# Fitting a minibinder to a methionine-rich patch on an SCP2 protein

A lone phenylalanine stands among the methionines at one site on the SCP2 sterol-binding domain-containing protein from Thiobacillus sp. Together they make a greasy, mostly helical surface, with lysine and arginine adding positive charge. This site was the target for a helical minibinder of 73 residues, which a script varied by making each new set of substitutions on the best design so far. All the structures and binding outcomes here were computed, and none was measured in an experiment.

Target sequence: MKYASIALAAAAVFSTATHAATPMWSDEYTTQACETWNKDATLTTGLGDKWIKNDGGRGFKTIRIYRTECGEATQTEMKIVPKDGKAICEYGGAPKAAKMEYAFDYTMHATTEKWTEMGAGEYGPMKAMMFGRLKFVGPKVEAMTVMGPFETFLKLPGKIAGDKACPAK

Starting binder sequence: HREYTEDEVEKVWDAVKPSTFKRIWALVYQYFVQYANGEDHSDEVLRKAAEARGFNEDEVQLIIFMYRKLKEN

Predicted starting complex, target first:
């Protein structure tokens, strides 16, 4: 019953302790989304030219995201910046931007069910917007020029484990 | 011309071939860009433009629906 027994019990505890999913679009979730963005060539390269340059001279664009049933107060933020011809996510987490400028910036929301459907690729951003499954405020003409990267962004919930609990405010 | 319900429009959306959808989008995008630049066209103007391009009634209804939805958002 000495050290070997204790070590095996501790190892068994660690082997059953999996990474608990964070709430979808919570601060920690959105930090992971930011990291995942930077590994995706469709997002980084596809948005790295015209899209990222339409920024009002600020040097960045802001995307805010929440789940409709959790309320706008639970929104999180991604800050996207130009770097070496790519659109790089510099920050993901709790809102930091002083203000949103919707000539350049985006706020998006959908119910948890609709985020899950988009994450599974059941339909693309255009159908989602047209039939009210994704709500967004932002430069619509610009968004229509980047449907491929936009679809890749909406598929992030299919790549990042997130649970249905609403994020703490 | 009677107005399609949202359910009827969604059925049209799901049935349209990818190549036809590309043509539909090209027209809707053209008119939405004009709208974003201050030129809002009536549904009837868009209908006539769509009919002149050979779109059938299902496709015309989808085109008008998409234009309206882009303007709302």
């Amino acid at each position: 019953m000495k050290y070997a027994s204790i070590a095996l019990a501790a190892a068994a505890v660690f082997s059953t302790a999996t990474h608990a999913a964070t709430p979808m679009w919570s601060d920690e979730y959105t930090t992971q989304a930011c990291e995942t963005w930077n590994k995706d060539a469709t997002l980084t390269t596809g948005l790295g030219d015209k899209w990222i340059k339409n920024d009002g001279g600020r040097g960045f664009k802001t995307i805010r995201i929440y789940r409709t049933e959790c309320g706008e107060a639970t929104q999180t933020e991604m800050k996207i910046v130009p770097k070496d011809g790519k659109a790089i996510c510099e920050y993901g987490g709790a809102p930091k931007a002083a203000k949103m400028e919707y000539a350049f910036d985006y706020t998006m929301h959908a119910t948890t069910e609709k985020w899950t459907e988009m994450g599974a690729g059941e339909y693309g951003p255009m159908k989602a917007m047209m039939f009210g499954r994704l709500k967004f405020v932002g430069p619509k003409v610009e968004a229509m020029t980047v449907m491929g990267p936009f679809e890749t962004f909406l598929k992030l919930p299919g790549k990042i484990a997130g649970d249905k609990a609403c994020p703490a405010k | 011309h009677r107005e399609y319900t949202e359910d009827e429009v969604e059925k049209v959306w799901d049935a349209v071939k990818p190549s036809t959808f590309k043509r539909i989008w090209a027209l809707v995008y053209q008119y939405f860009v004009q709208y974003a630049n201050g030129e809002d066209h009536s549904d009837e103007v868009l209908r006539k433009a769509a009919e002149a391009r050979g779109f059938n009634e299902d496709e015309v209804q989808l085109i008008i629906f998409m234009y309206r939805k882009l303007k709302e958002n």

In the starting model, that phenylalanine, target F131, was surrounded by binder E6, V9, E10 and W13 from helix 1 and F65 from helix 4. Binder E10 formed salt bridges with target K127 and R133, and D14 also paired with K127. The binder's helix 2 lay against target M126, K140, V141 and M144, while helix 4 covered M130.

## The helices around target M126 and M130

The first variant, F21P in binder helix 2, was predicted to diminish binding. The phenylalanine had rested against target M126, which the proline only grazed. Binder W13 also lost target M130 and N73 lost its backbone hydrogen bond to K140, although W25 and F32 picked up methionine contacts. Proline lacks a backbone amide hydrogen and constrains the chain, so it may have unsettled the helix. The substitution was dropped.

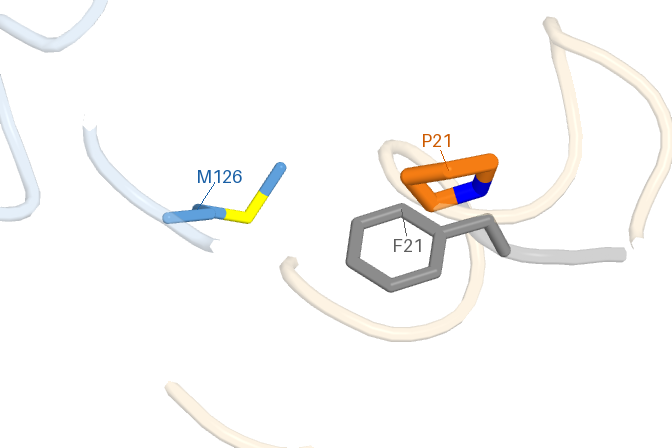
F21P beside target M126, with the old side chain in gray, the new one in orange and the target residue in blue. In every panel, a dashed line is a polar contact in that particular model; the text goes by what most predictions agree on, which may be fewer bonds.

L46V, in helix 3, left the prediction about where it was. Neither leucine nor the smaller valine kept up any contact with the target. The hydrogen bond between binder N73 and target K140 disappeared again, this time at no apparent cost, and the starting design stayed in place.

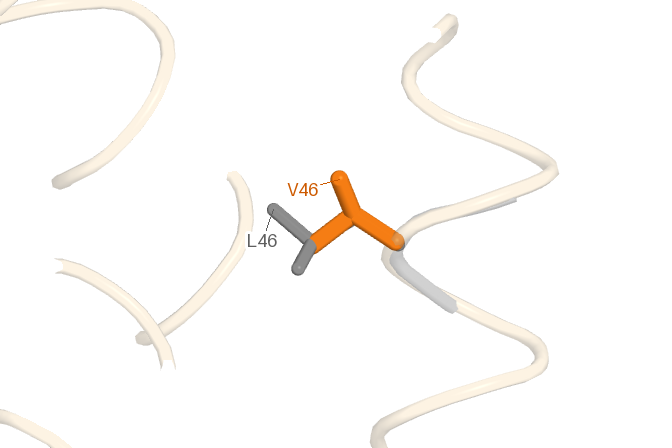
L46V on the binder, with no target residue close enough to draw.

The helix 4 pair F65M/L70Y came out far behind in the prediction. Binder F65 had sat against target M130 and F131, and the methionine held on to neither. At position 70, tyrosine kept the leucine's contact with target M144 but traded M130 for packing and a backbone hydrogen bond with K140. Binder E6, F21 and Y29 also lost contact with target F131, M126 and M144, respectively. Uncovering M130 and F131 was a plausible cause, though the blame could not be divided between the substitutions. Neither was kept.

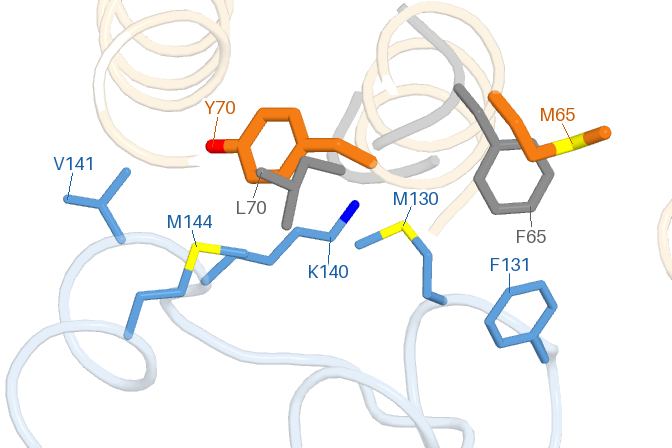
F65M/L70Y with target M130, F131, K140, V141 and M144.

W13Y/A15S, in helix 1, was neither favored nor disfavored by the calculation. Tyrosine preserved the tryptophan's contacts with target M126, K127 and F131 but did not reach M130, and binder F21 slipped off M126. Position 15 had no lasting contact as alanine or serine. A smaller aromatic ring seemed able to do most of the work at position 13, but the pair was not adopted.

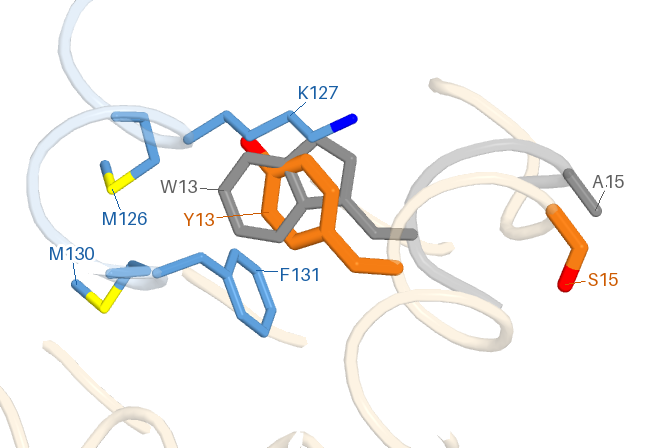
W13Y/A15S with target M126, K127, M130 and F131.

## The binder's periphery and the face toward target M144

Y4L/S19T was predicted to boost binding and became the best design so far. Neither position, 4 in a binder loop or 19 in helix 2, made steady contact with the target before or after. The differences appeared elsewhere: binder W25 gained target M147 and F32 gained M144, while F21 lost M126 and N73 lost its hydrogen bond to K140. Helix 2 may have settled a little differently, but the contacts did not clearly explain the gain or show which substitution produced it.

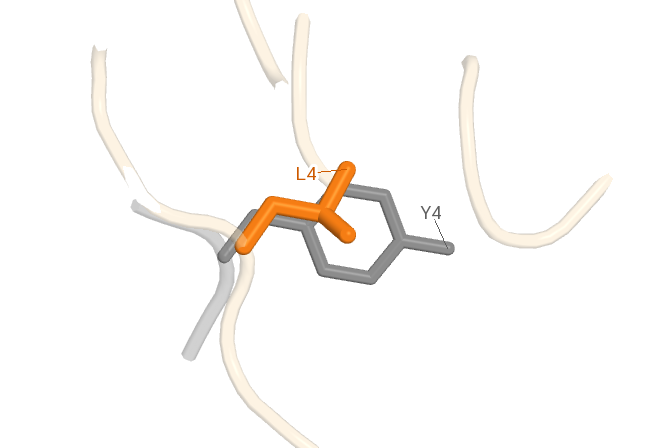
Y4L on the binder, with no target residue near enough to show.

On this new background, the helix 2 pair Y29F/N37K came out about level in the prediction. Binder Y29 had been touching target V141, M144 and T145. Phenylalanine, the same ring without the hydroxyl, retained V141 and M144, which suggested that the ring supplied the useful packing. Position 37 stayed clear of the target, and binder W25 lost M147. The variant was set aside.

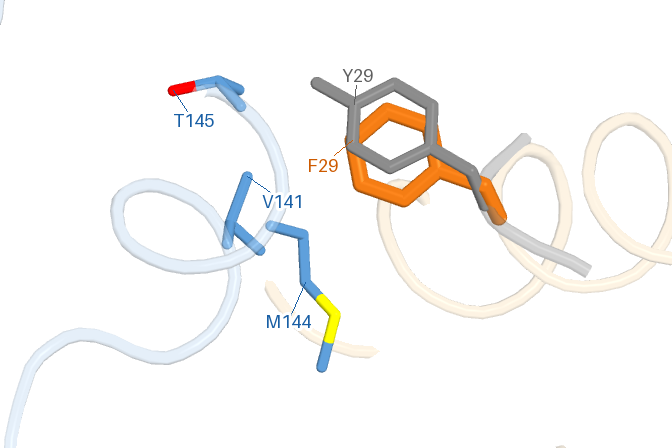
Y29F with target V141, M144 and T145.

A52K, in helix 3, was expected neither to help nor to hurt, and was not kept. The lysine added length and positive charge but, like the alanine, found no steady partner on the target. Binder W25 again let go of target M147, a sign that this contact was worth little.

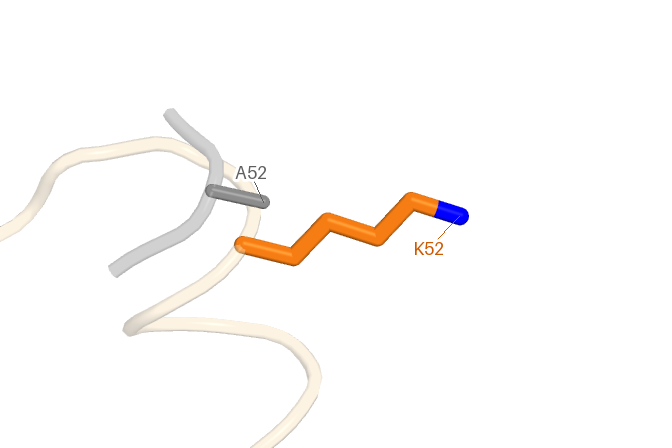
A52K on the binder, with no target residue within drawing range.

V9L/L70M also made little difference to predicted binding. In helix 1, leucine only brushed target F131, against which the smaller valine had packed. In helix 4, methionine reproduced the contacts of L70 with target M130 and M144, along with the backbone hydrogen bond to K140 that this position now made. Binder F21 regained M126, while W25, Y29 and F32 lost M147, T145 and M144, respectively. A flexible, nonpolar chain seemed an adequate stand-in at position 70, but the best design so far was unchanged.

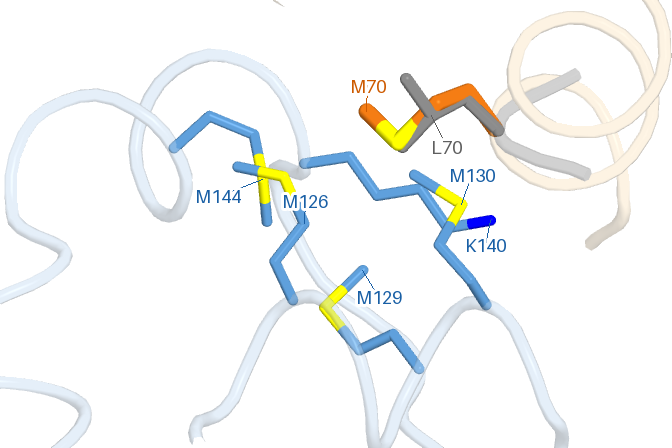
L70M with target M126, M129, M130, K140 and M144.

## The charged edge at target K127 and R133

E10F/M66V was strongly disfavored by the calculation. Phenylalanine at position 10 in helix 1 still lay against target K127 and F131, but an uncharged ring could not replace the glutamate's salt bridges to K127 and R133. Valine at position 66 in helix 4 kept the methionine's contact with target M130. Binder W25 lost M147, and L70 lost its hydrogen bond to K140. The missing charge pairing was a likely cause, though valine, which is shorter and less suited to helices than methionine, may have contributed.

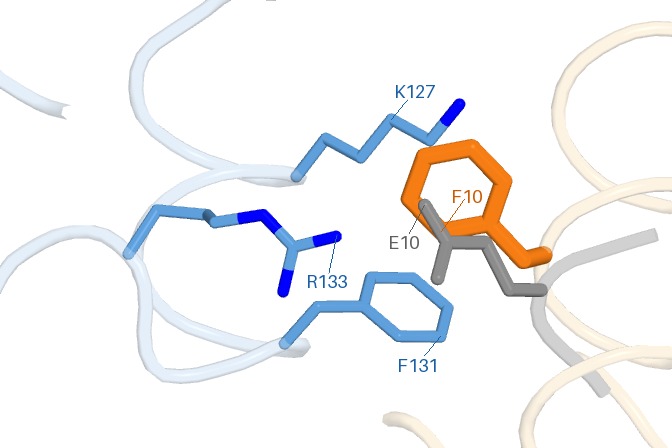
E10F with target K127, F131 and R133.

E10F/L70F was expected to hurt as well, though less severely. The ring at position 10 now touched target R133 in addition to K127 and F131, but the salt bridges were again gone. Phenylalanine at position 70 behaved much as tyrosine had, leaving target M130 and lying against K140, V141 and M144. Binder F32 exchanged K140 for M130, Y29 lost M144 and W25 lost M147. Both aromatic residues tried at position 70 thus coincided with Y29 losing M144, which hinted at crowding, although neither was tested alone.

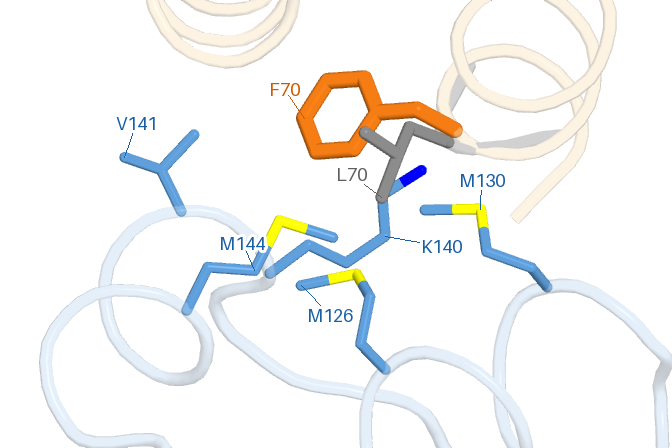
L70F with target M126, M130, K140, V141 and M144.

The prediction put E10H/Y29Q far behind. Histidine made a hydrogen bond to target K127 and stayed against F131, but formed no salt bridge. In helix 2, the polar glutamine gave up all of the tyrosine's packing with target V141, M144 and T145. Elsewhere, binder F21 regained M126, W25 lost M147, and the backbone hydrogen bond to K140 passed from L70 to N73. The variant probably suffered at both the charged edge and the nonpolar face. None of the variants lacking E10 was carried forward, and together they suggested a preference for negative charge there, with the caveat that each carried a second substitution.

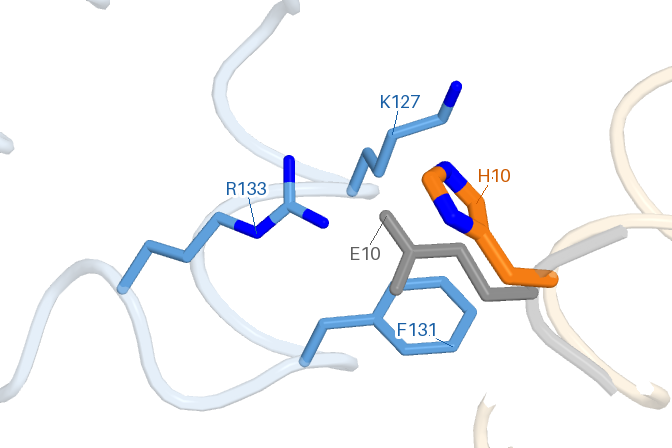
E10H with target K127, F131 and R133.

## Between target M126, M144 and M147

W25H, in helix 2, came out ahead in the prediction and joined Y4L/S19T in the best design so far. The tryptophan had spanned target M126, M144 and M147, whereas the smaller, more polar histidine touched only M144. Binder M66 now reached M126, and F32 lost M144. One reading was that removing the bulky indole let helix 4 fit more comfortably against the methionines. Whatever the mechanism, this substitution was made alone, and it showed that a side chain touching more of the target was not necessarily the better choice.

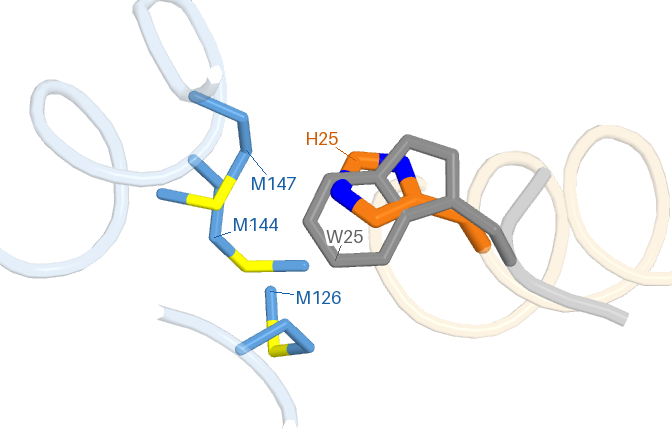
W25H with target M126, M144 and M147.

## The rim around target F131, M130 and K140

Shortening a helix 1 side chain with E6D left predicted binding essentially unchanged. The glutamate had leaned on target F131, and aspartate, with the same charge but one less methylene, scarcely reached it. With other binder residues still surrounding that ring, the contact appeared dispensable. E6 was retained.

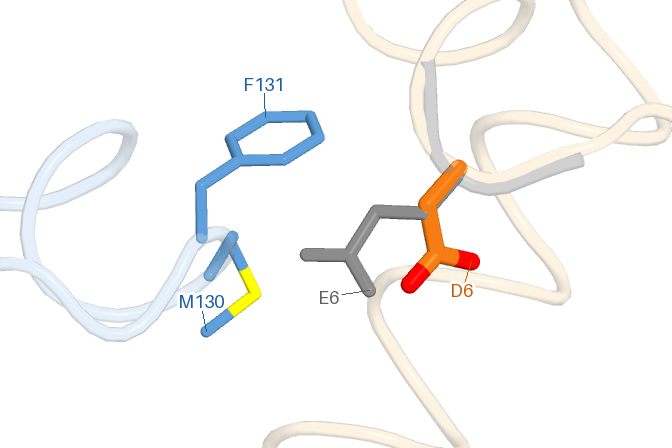
E6D with target M130 and F131.

The calculation was indifferent to N73E, at the binder's C terminus. Asparagine and glutamate both made only glancing contact with target K140. An acid near a lysine might seem a ready source of a salt bridge, but none formed in the model, perhaps because a chain end is poorly held in place. The asparagine stayed.

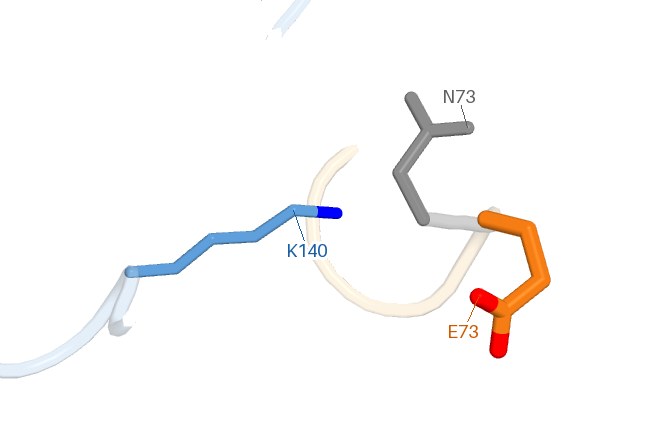
N73E beside target K140.

K69V, in helix 4, came out roughly even with the best design so far and was not adopted. Valine lay against target M130 as the lysine had, while binder L70 lost its backbone hydrogen bond to K140. The lysine had probably been contributing through the hydrocarbon part of its side chain, so its charge was not missed.

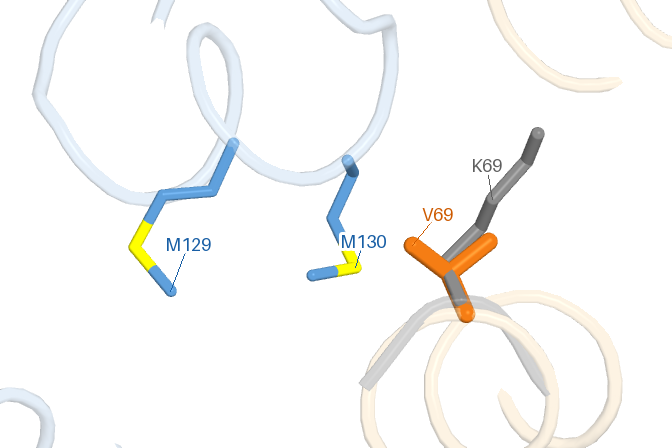
K69V with target M129 and M130.

E6Q was predicted neither to boost nor to diminish binding, so the glutamate remained. Glutamine has about the same length without the charge, and it preserved the packing against target F131. Taken with E6D, this suggested that binder position 6 could spare either some length or its charge.

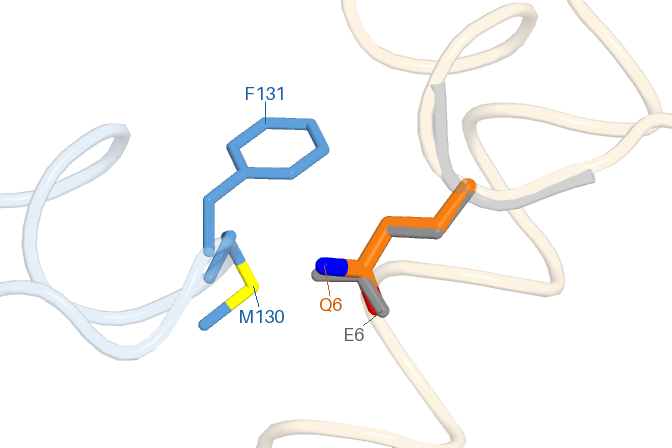
E6Q with target M130 and F131.

F32Y, in helix 2, drew no clear preference from the calculation and was left out. Both rings rested against target K140 and V141. The added hydroxyl found no new partner on the target and apparently caused no obstruction.

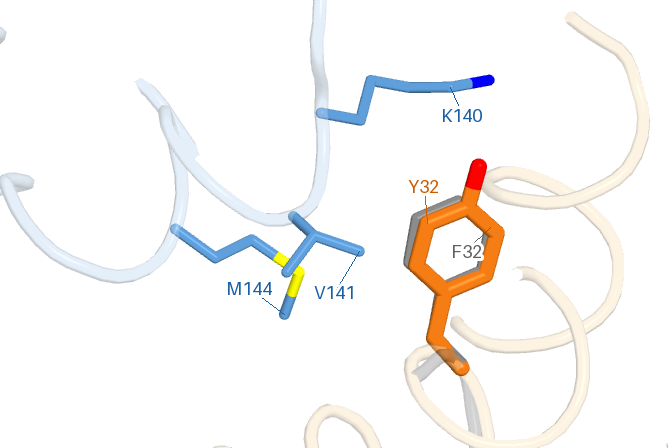
F32Y with target K140, V141 and M144.

## The whole interface

The best design overall carried Y4L/S19T/W25H. It came out far ahead of the starting design in the prediction, and its interface was modelled with confidence.

Final binder sequence: HRELTEDEVEKVWDAVKPTTFKRIHALVYQYFVQYANGEDHSDEVLRKAAEARGFNEDEVQLIIFMYRKLKEN

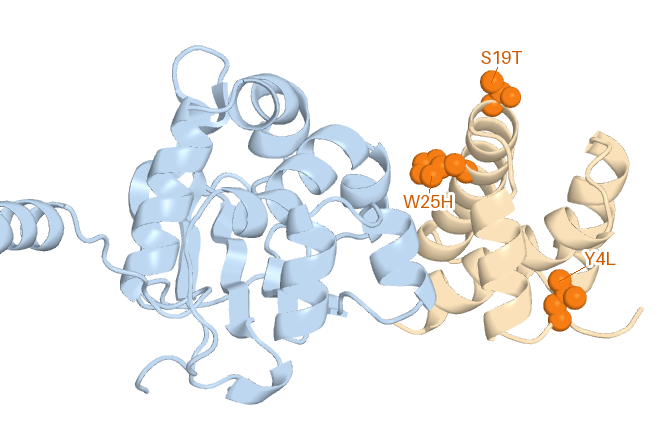
The final complex, with the target in pale blue, the binder in pale orange and the side chains changed by Y4L/S19T/W25H as orange spheres.

Against this target, the predictions favored well-fitted nonpolar packing with negative charge at one edge. Binder E10 and D14 supplied that charge, both pairing with target K127 and E10 also with R133, though D14 was never varied. Around target M126, M130 and F131, the favored design had aromatic rings at binder positions 13 and 65 and methionine at 66. Along target K140, V141 and M144, it had rings at 29 and 32, where phenylalanine and tyrosine were both tolerated, with V33 alongside. Position 70 bridged target M130 and M144 as either leucine or methionine, and position 25 did better with histidine than with tryptophan. Binder L4 and T19 were favored as a pair without steadily touching the target, while positions 6, 69 and 73 accepted the substitutions tried.

The predictions argued against proline at binder position 21. On the less direct evidence of paired substitutions, they also argued against removing the acid at 10, giving up the rings at 29 or 65, or placing an aromatic side chain at 70.